# A nanobody against a DUF5655 domain-containing protein

The target was a DUF5655 domain-containing protein from Paracoccaceae.

Target sequence: MKIADLRDEIVAAEAKAAFDVLVDGFAALAGFSVQAHEQGFLNSLRIRRGDDFCFAAIPNDEWVLAYIRRPELRRGQLTPESVMAAFPEARLNNKGEIILRIRDAATAARWLEMIRAVA

Starting nanobody, numbered sequentially along the chain: EVQLVESGGGLVQAGGSLRLSCAASGFNIANDQTTWYRQAPGKEREWVAAIVSNDSTLYADSVKGRFTISRDNSKNTVYLQMNSLKPEDTAVYYCNVFRELSPPRSVEYWGQGTQVTVSS

Co-folded model of the target and the binder:
């Protein structure tokens, strides 16, 4: 599965732009790999720091659902409290991951900048 | 019909206390994340406190040690106990309930807000 196939799942132009910002931003970070992953009927963008699956993004018609996964949280650089202070709409899911619906490129850029600052 | 109704706001002197309630109807809040937000005039909405499905609690730095969030499942209600109130706590306080279903799907509900005014 290619990254372009994930992008094509998105309908809203603003959310496609957000997806592109996320892909390009993560790909520019040293030591990170960015891959499209097919998982049954749910496809995702998977971002690894070395072997650690640290971030994800799930495309939707109108947004991209971005994840900060537990391996990244265990680094102690990002916490639910610090992320929610910067992004009040972020939530903690029942697996202890931080999730955010990203609807536009500006929000994606802010998300990436927060991550880059602790990369 | 699903509703969240905030109550318990009012006018209080600095150093005082208030207890806000977020009462849910039409659904059960026991396994959801409930978050209190606040918005002062001319300012962006900011998060205040959250209680998640396993009863773990989170607090914004500006309220840690002063505010306590709790949940009473028998009354389908979440509370925000606000102690040592300061004028900068003046805002409309909103309750939000969030549940992740099957990613990327979720449900989210907002209350109407309750005014808290802290005088010096």
């Amino acid at each position: 599965m290619k990254i372009a196939d994930l992008r094509d799942e998105i309908v809203a132009a603003e959310a496609k732009a957000a997806f592109d910002v996320l892909v390009d931003g993560f790909a520019a970070l040293a030591g990170f790999s960015v891959q499209a992953h097919e998982q049954g009927f749910l496809n995702s963008l998977r971002i690894r720091r070395g072997d650690d699956f640290c971030f994800a993004a799930i495309p939707n018609d109108e947004w991209v659902l971005a994840y900060i996964r537990r391996p990244e949280l265990r680094r102690g650089q990002l916490t639910p409290e610090s992320v929610m202070a910067a992004f009040p709409e972020a939530r903690l899911n029942n697996k202890g991951e931080i999730i955010l619906r990203i609807r536009d490129a500006a929000t994606a850029a802010r998300w990436l900048e927060m991550i880059r600052a602790v990369a | 019909e699903v509703q969240l109704v905030e109550s318990g706001g009012g006018l209080v002197q600095a150093g005082g206390s208030l207890r806000l309630s977020c009462a849910a109807s039409g659904f059960n809040i026991a396994n959801d994340q409930t978050t209190w937000y606040r918005q002062a005039p001319g300012k962006e909405r900011e998060w205040v406190a959250a209680i998640v499905s396993n009863d773990s609690t989170l607090y914004a730095d500006s309220v840690k040690g002063r505010f306590t969030i709790s949940r009473d499942n028998s009354k389908n209600t979440v509370y925000l106990q606000m102690n040592s109130l300061k004028p900068e706590d003046t805002a409309v306080y909103y309750c939000n309930v969030f549940r992740e279903l099957s990613p990327p799907r979720s449900v989210e509900y907002w209350g109407q807000g309750t005014q808290v005014t802290v005088s010096s």

All structures and binding effects here were computed, and none should be taken as an experimental finding.

## CDR3 and the neighbouring loops

When we introduced F to E at binder position 98, we saw much looser predicted binding. F98, in CDR3, had packed against R91 and I99 on the target's strands, and with glutamate no reliable complex emerged. Despite the nearby arginine, a charge was apparently no substitute for the ring.

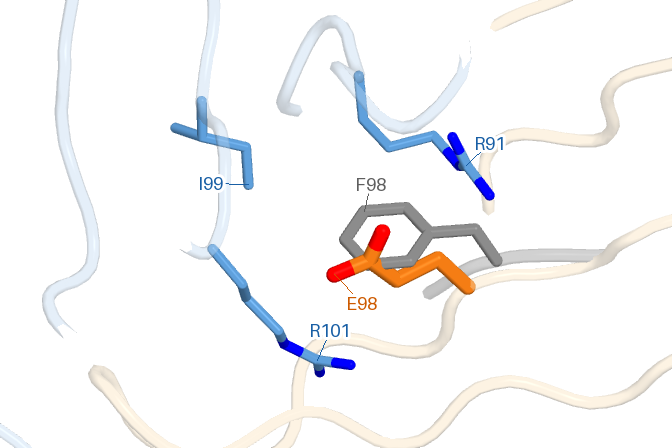
F to E at position 98 near target R91, I99 and R101, with the old side chain gray, the new one orange and target residues blue. Only one of the repeated predictions is pictured each time, with dashes for its possible hydrogen bonds; the text goes by what most predictions agree on, which may be fewer bonds.

Under the Y to F change at position 59, the modelled interaction was essentially unaffected. This CDR2 residue went from grazing target E81 to hydrogen bonding with it through the backbone, which needs no particular side chain. The starting design remained the running best.

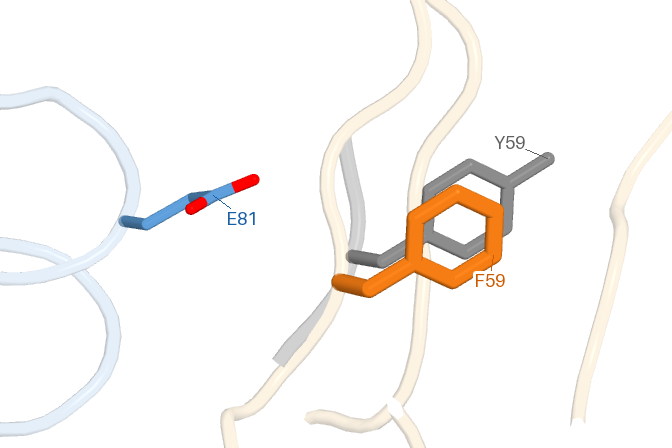
Y to F at position 59, with target E81.

Once the binder acquired F to R at position 98, P to F at 104 and S to Y at 106, the complex was predicted to be far less stable. Besides the F98 packing, this disturbed P104, which had rested on target I58 and L65, and S106, which had hydrogen bonded to target R101. No trustworthy pose remained, and the three changes could not be judged separately.

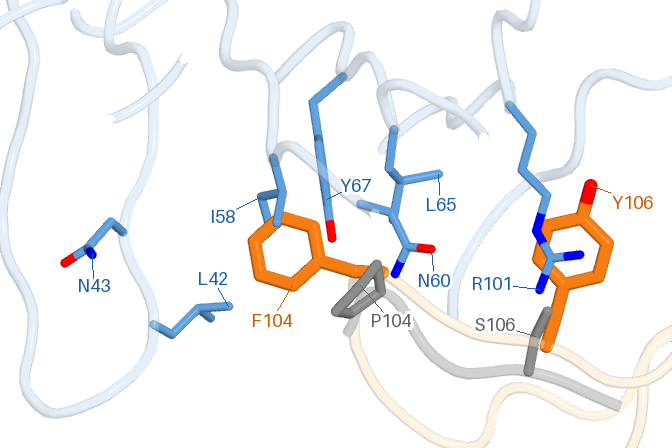
P to F at position 104 and S to Y at 106, laid onto the earlier pose, near target I58, L65 and R101.

Where T to D was made at position 35, in CDR1, predicted affinity slipped. Threonine had only brushed target M84; aspartate brushed both M84 and R91 but formed no salt bridge. An unpaired charge there may have been costly, even though binder Y59 gained a backbone bond to target E81.

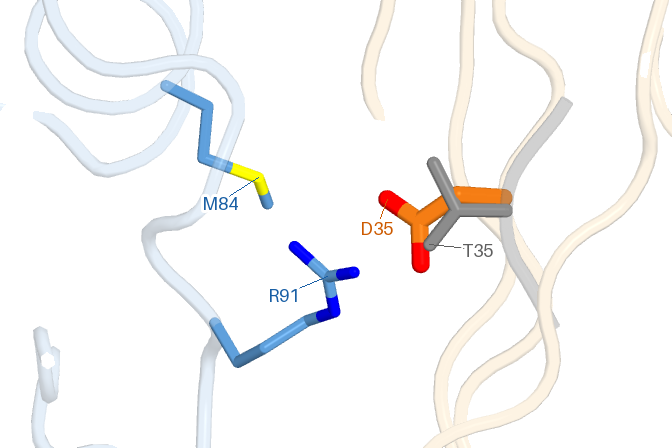
T to D at position 35, with target M84 and R91.

After F to M at position 98, the binder showed a loss in predicted affinity relative to the running best. Methionine still packed on target R91 but lost I99. A flexible hydrophobic chain seemed to cover this surface less well than a broad ring.

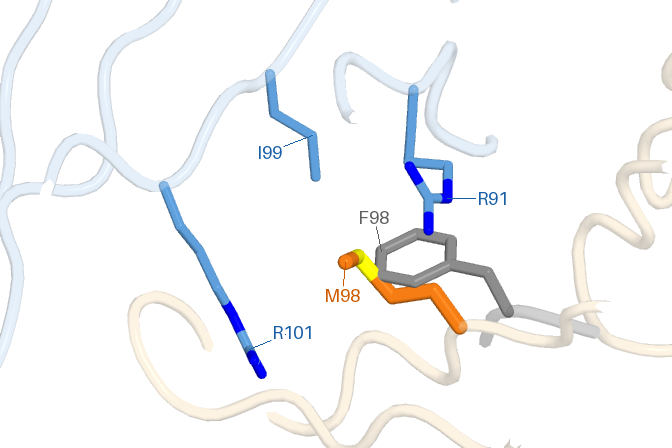
F to M at position 98, with target R91, I99 and R101.

In the variant with S to D at position 106, the computed interaction was preserved. The hydrogen bond to target R101 became a salt bridge, and the Y59 backbone bond appeared again. Exposed ion pairs often gain little over contact with water, which may explain the tie. The change was not kept.

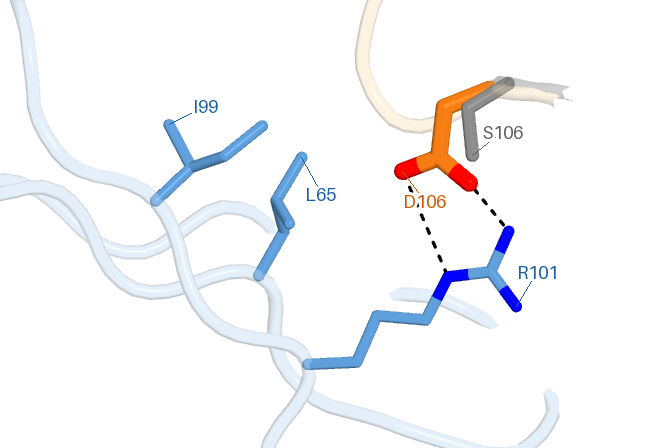
S to D at position 106, with target L65, I99 and R101.

When we introduced P to L at position 104, we saw tighter predicted binding. Proline had lain on target I58 and L65, whereas leucine reached target L42, as did the binder's neighbouring P103. The Y59 backbone bond also formed. The longer hydrophobic side chain probably suited these nonpolar strand residues, and this variant became the running best.

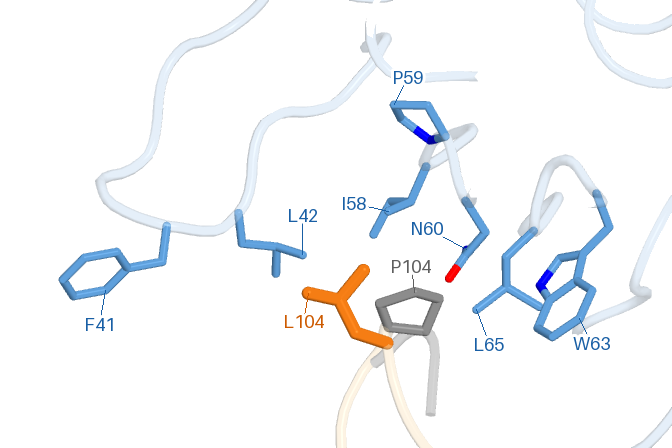
P to L at position 104, with target L42, I58 and L65.

With T to S at position 35, R to K at 99 and S to D at 106, the modelled interaction was favoured. S35 still skimmed target M84, K99 gave up a marginal contact with target N94, and D106 paired with target R101. Binder E100 now packed against N94 and hydrogen bonded to it, including its backbone, while binder N96 lost its bond to target R91. D106 alone had been neutral earlier, so the new loop contacts may have mattered, but no single change could take the credit. All three were carried forward.

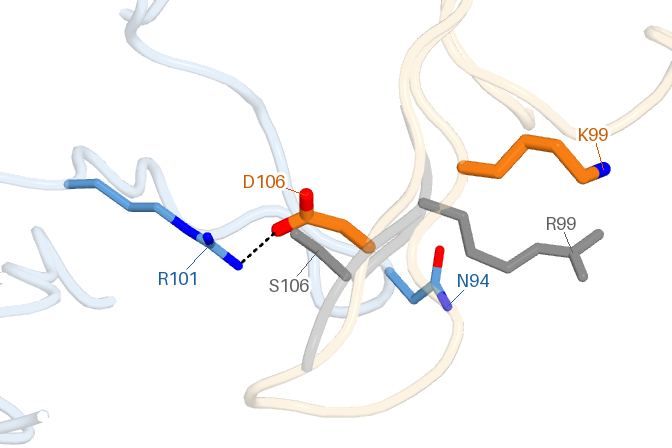
S to D at position 106 and R to K at 99, with target R101 and N94.

## Around the target's R91 strand and adjoining helix

Once the binder acquired E to L at position 108, the predicted complex was much less stable. This CDR3 glutamate had formed a salt bridge with target R91, which leucine hardly reached. Binder E100 also lost some of its hold on target N94, and new packing of binder W47 on target P88 did not compensate. This ion pair appeared to be a real anchor.

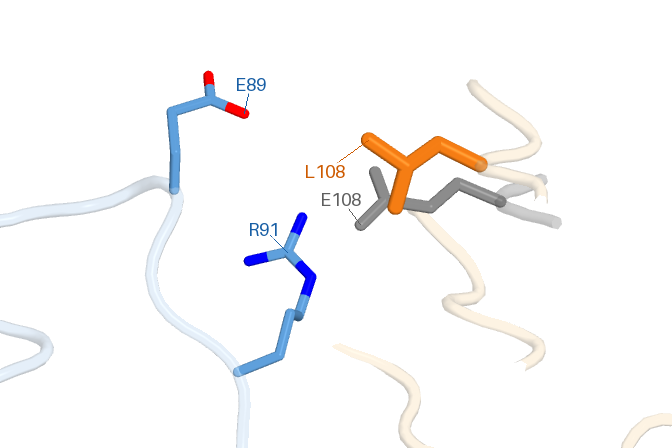
E to L at position 108, with target E89 and R91.

Where L to V was made at position 58, predicted affinity fell sharply. L58, in CDR2, had packed against P80 and E81 on the target's helix. The valine variant could not be placed with confidence, perhaps because the shorter side chain no longer reached them.

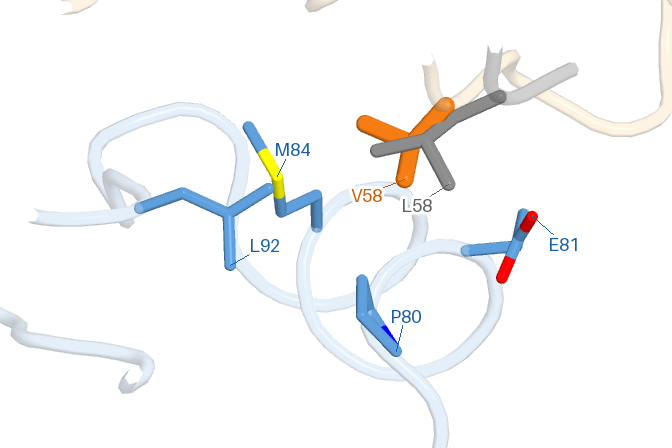
L to V at position 58, with target P80, E81, M84 and L92.

After F to R at position 98, this time alone, the binder showed a large loss in predicted affinity. The ring's packing on target R91 gave way to an uncertain pose. Setting one arginine against another plausibly added repulsion to the loss of the ring.

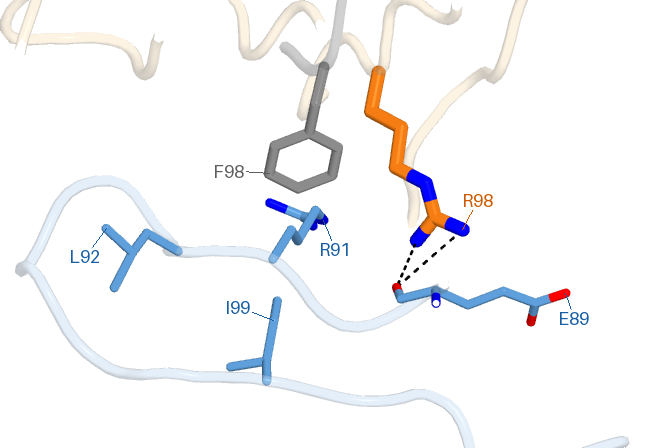
F to R at position 98, with target E89, R91, L92 and I99.

In the variant with V to E at position 52, the computed interaction was greatly weakened. This CDR2 valine had made only light contact with target L92, yet glutamate left no dependable pose. A carboxylate was probably a poor neighbour for that hydrophobic side chain.

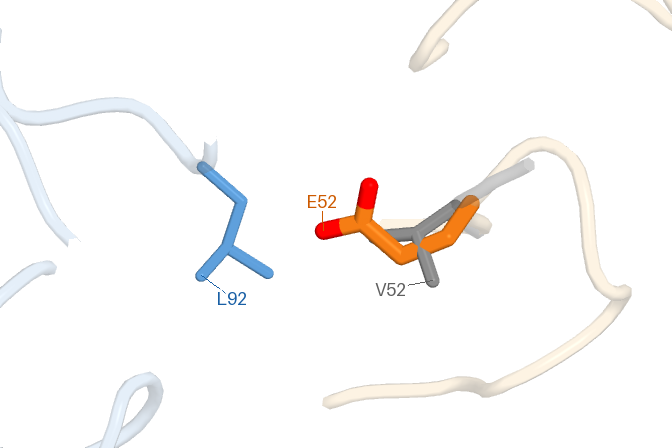
V to E at position 52, laid onto the earlier pose, with target L92.

When we introduced S to R at position 35, N to D at 96 and D to E at 106, we saw far looser predicted binding. S35 and N96 had sat at the edge of contact with target M84 and R91, respectively, and D106 had paired with target R101. No convincing complex formed. Crowding by the arginine was one possible cause, but the changes were not separated.

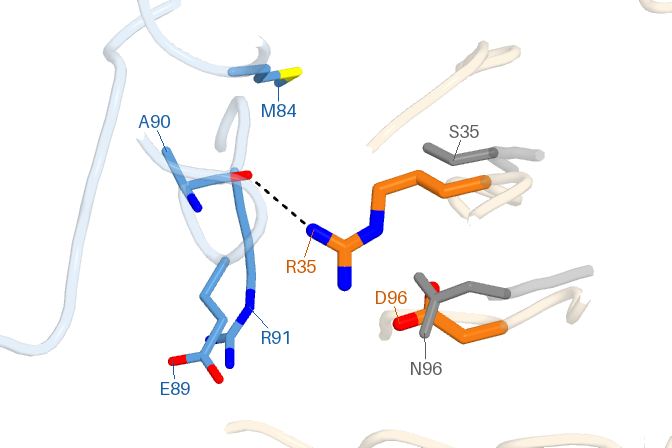
S to R at position 35 and N to D at 96, with target M84 and R91.

Under the L to H change at position 58, the modelled interaction was strongly disfavoured. Histidine kept the packing on target P80 and E81 and added a hydrogen bond to E81, and binder N96 regained its bond to target R91. However, E81 lost both its backbone bond from binder Y59 and a salt bridge with the binder's framework K64. The polar ring seemed to disrupt a better arrangement.

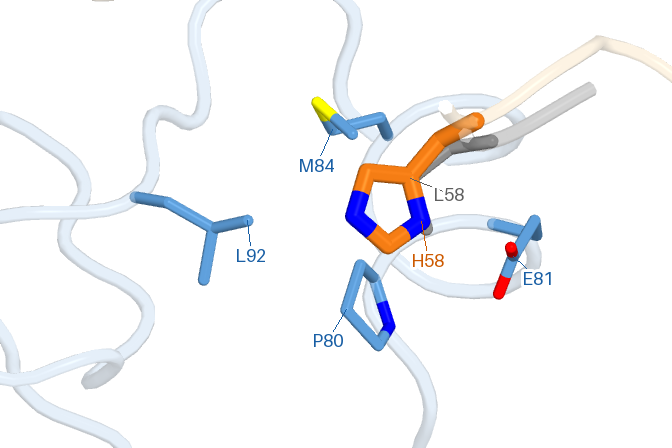
L to H at position 58, with target P80, E81, M84 and L92.

## Positions 106 and 58, on the target's strands and helix

Once the binder acquired D to F at position 106, the complex was predicted to be more stable. The salt bridge with target R101 was exchanged for packing on target L65 and I99. Covering these hydrophobic residues apparently outweighed both the ion pair and the lost packing of binder E100 on target N93 and binder P103 on target L42. This variant became the running best.

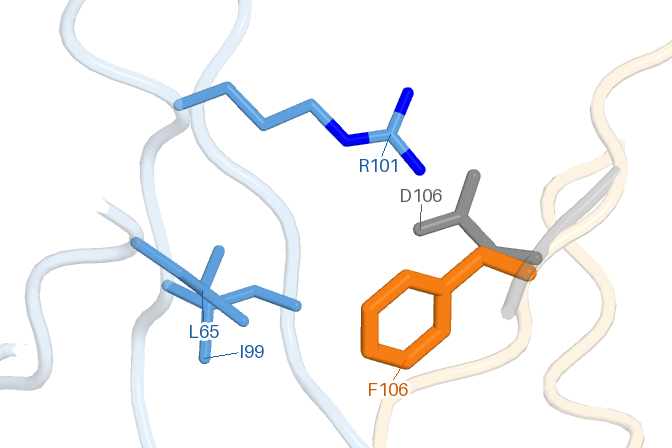
D to F at position 106, with target L65, I99 and R101.

Where L to K was made at position 58, predicted affinity dropped steeply. Lysine might have paired with target E81, but the leucine's packing on P80 and E81 was replaced by no credible pose at all. The site seemed to depend on shape more than on charge.

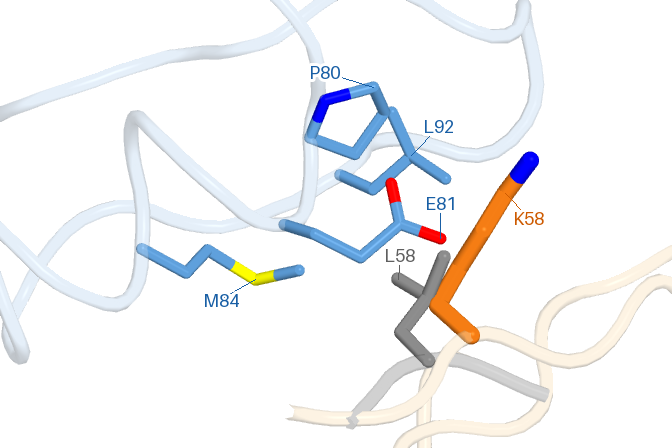
L to K at position 58, with target P80, E81, M84 and L92.

After F to E at position 106, the binder showed lower predicted affinity than the running best. The salt bridge to target R101 and the binder's N96 bond to target R91 both returned, but packing on target L65 and I99 disappeared, and binder F98 also let go of I99. Again, hydrophobic cover looked more valuable here than an ion pair.

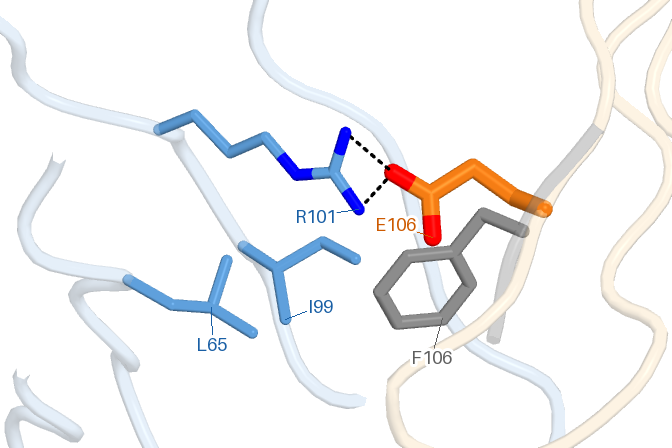
F to E at position 106, with target L65, I99 and R101.

In the variant with V to I at position 52, L to Y at 58 and N to A at 96, the computed interaction was greatly weakened. I52 still packed on target L92, and Y58 kept target P80 and E81 while also reaching L92. A96 lost a faint contact with target R91, and binder W47 came off target A85. These modest shifts did not account for so large a drop, and no one change could be blamed.

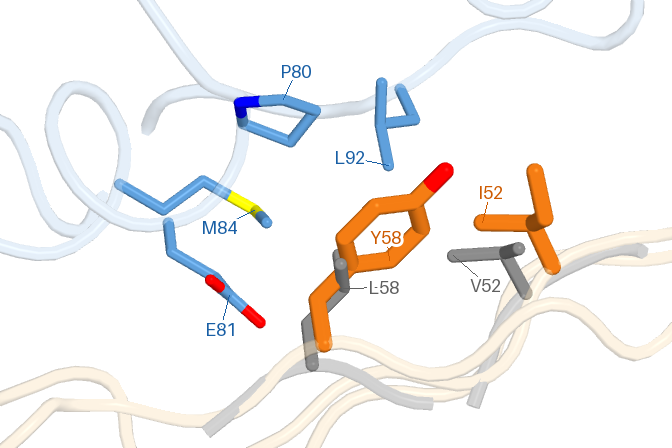
L to Y at position 58 and V to I at 52, with target P80, E81 and L92.

## What the target wants from a binder

The best design overall carried T to S at position 35, R to K at 99, P to L at 104 and S to F at 106. It had a confidently modelled interface and was predicted to bind far better than the start.

Final sequence: EVQLVESGGGLVQAGGSLRLSCAASGFNIANDQTSWYRQAPGKEREWVAAIVSNDSTLYADSVKGRFTISRDNSKNTVYLQMNSLKPEDTAVYYCNVFKELSPLRFVEYWGQGTQVTVSS

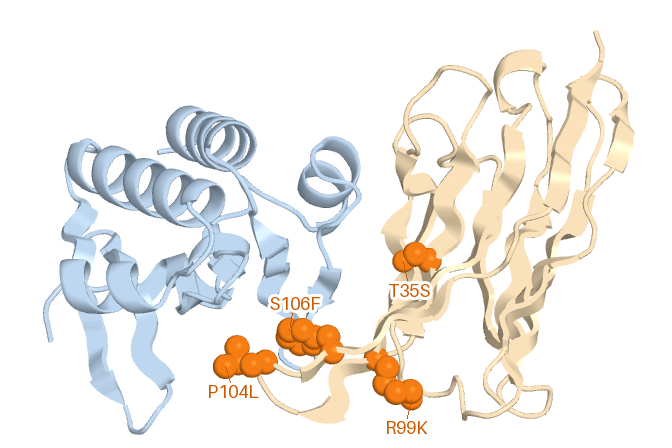
The final complex, with the target pale blue, the binder pale orange and side chains that differ from the start as orange spheres.

The predictions favoured hydrophobic cover of the target's strands by CDR3: leucine at 104 against L42 and I58, phenylalanine at 106 against L65 and I99, and phenylalanine at 98 against R91 and I99. They also favoured glutamate at 108 to pair with target R91, and leucine at 58 on target P80 and E81, where no replacement tried did as well. Binder Q33, Y37, W47, Y59, K64 and E100 supplied the remaining contacts, although only Y59 among them was varied.

The models argued against charges at binder positions 35, 52, 58 and 98, and against trading the ring at 106 for a salt bridge. They preferred a small residue at 35 and a nonpolar one at 52, and an extra polar contact was seldom worth the loss of well-fitted packing.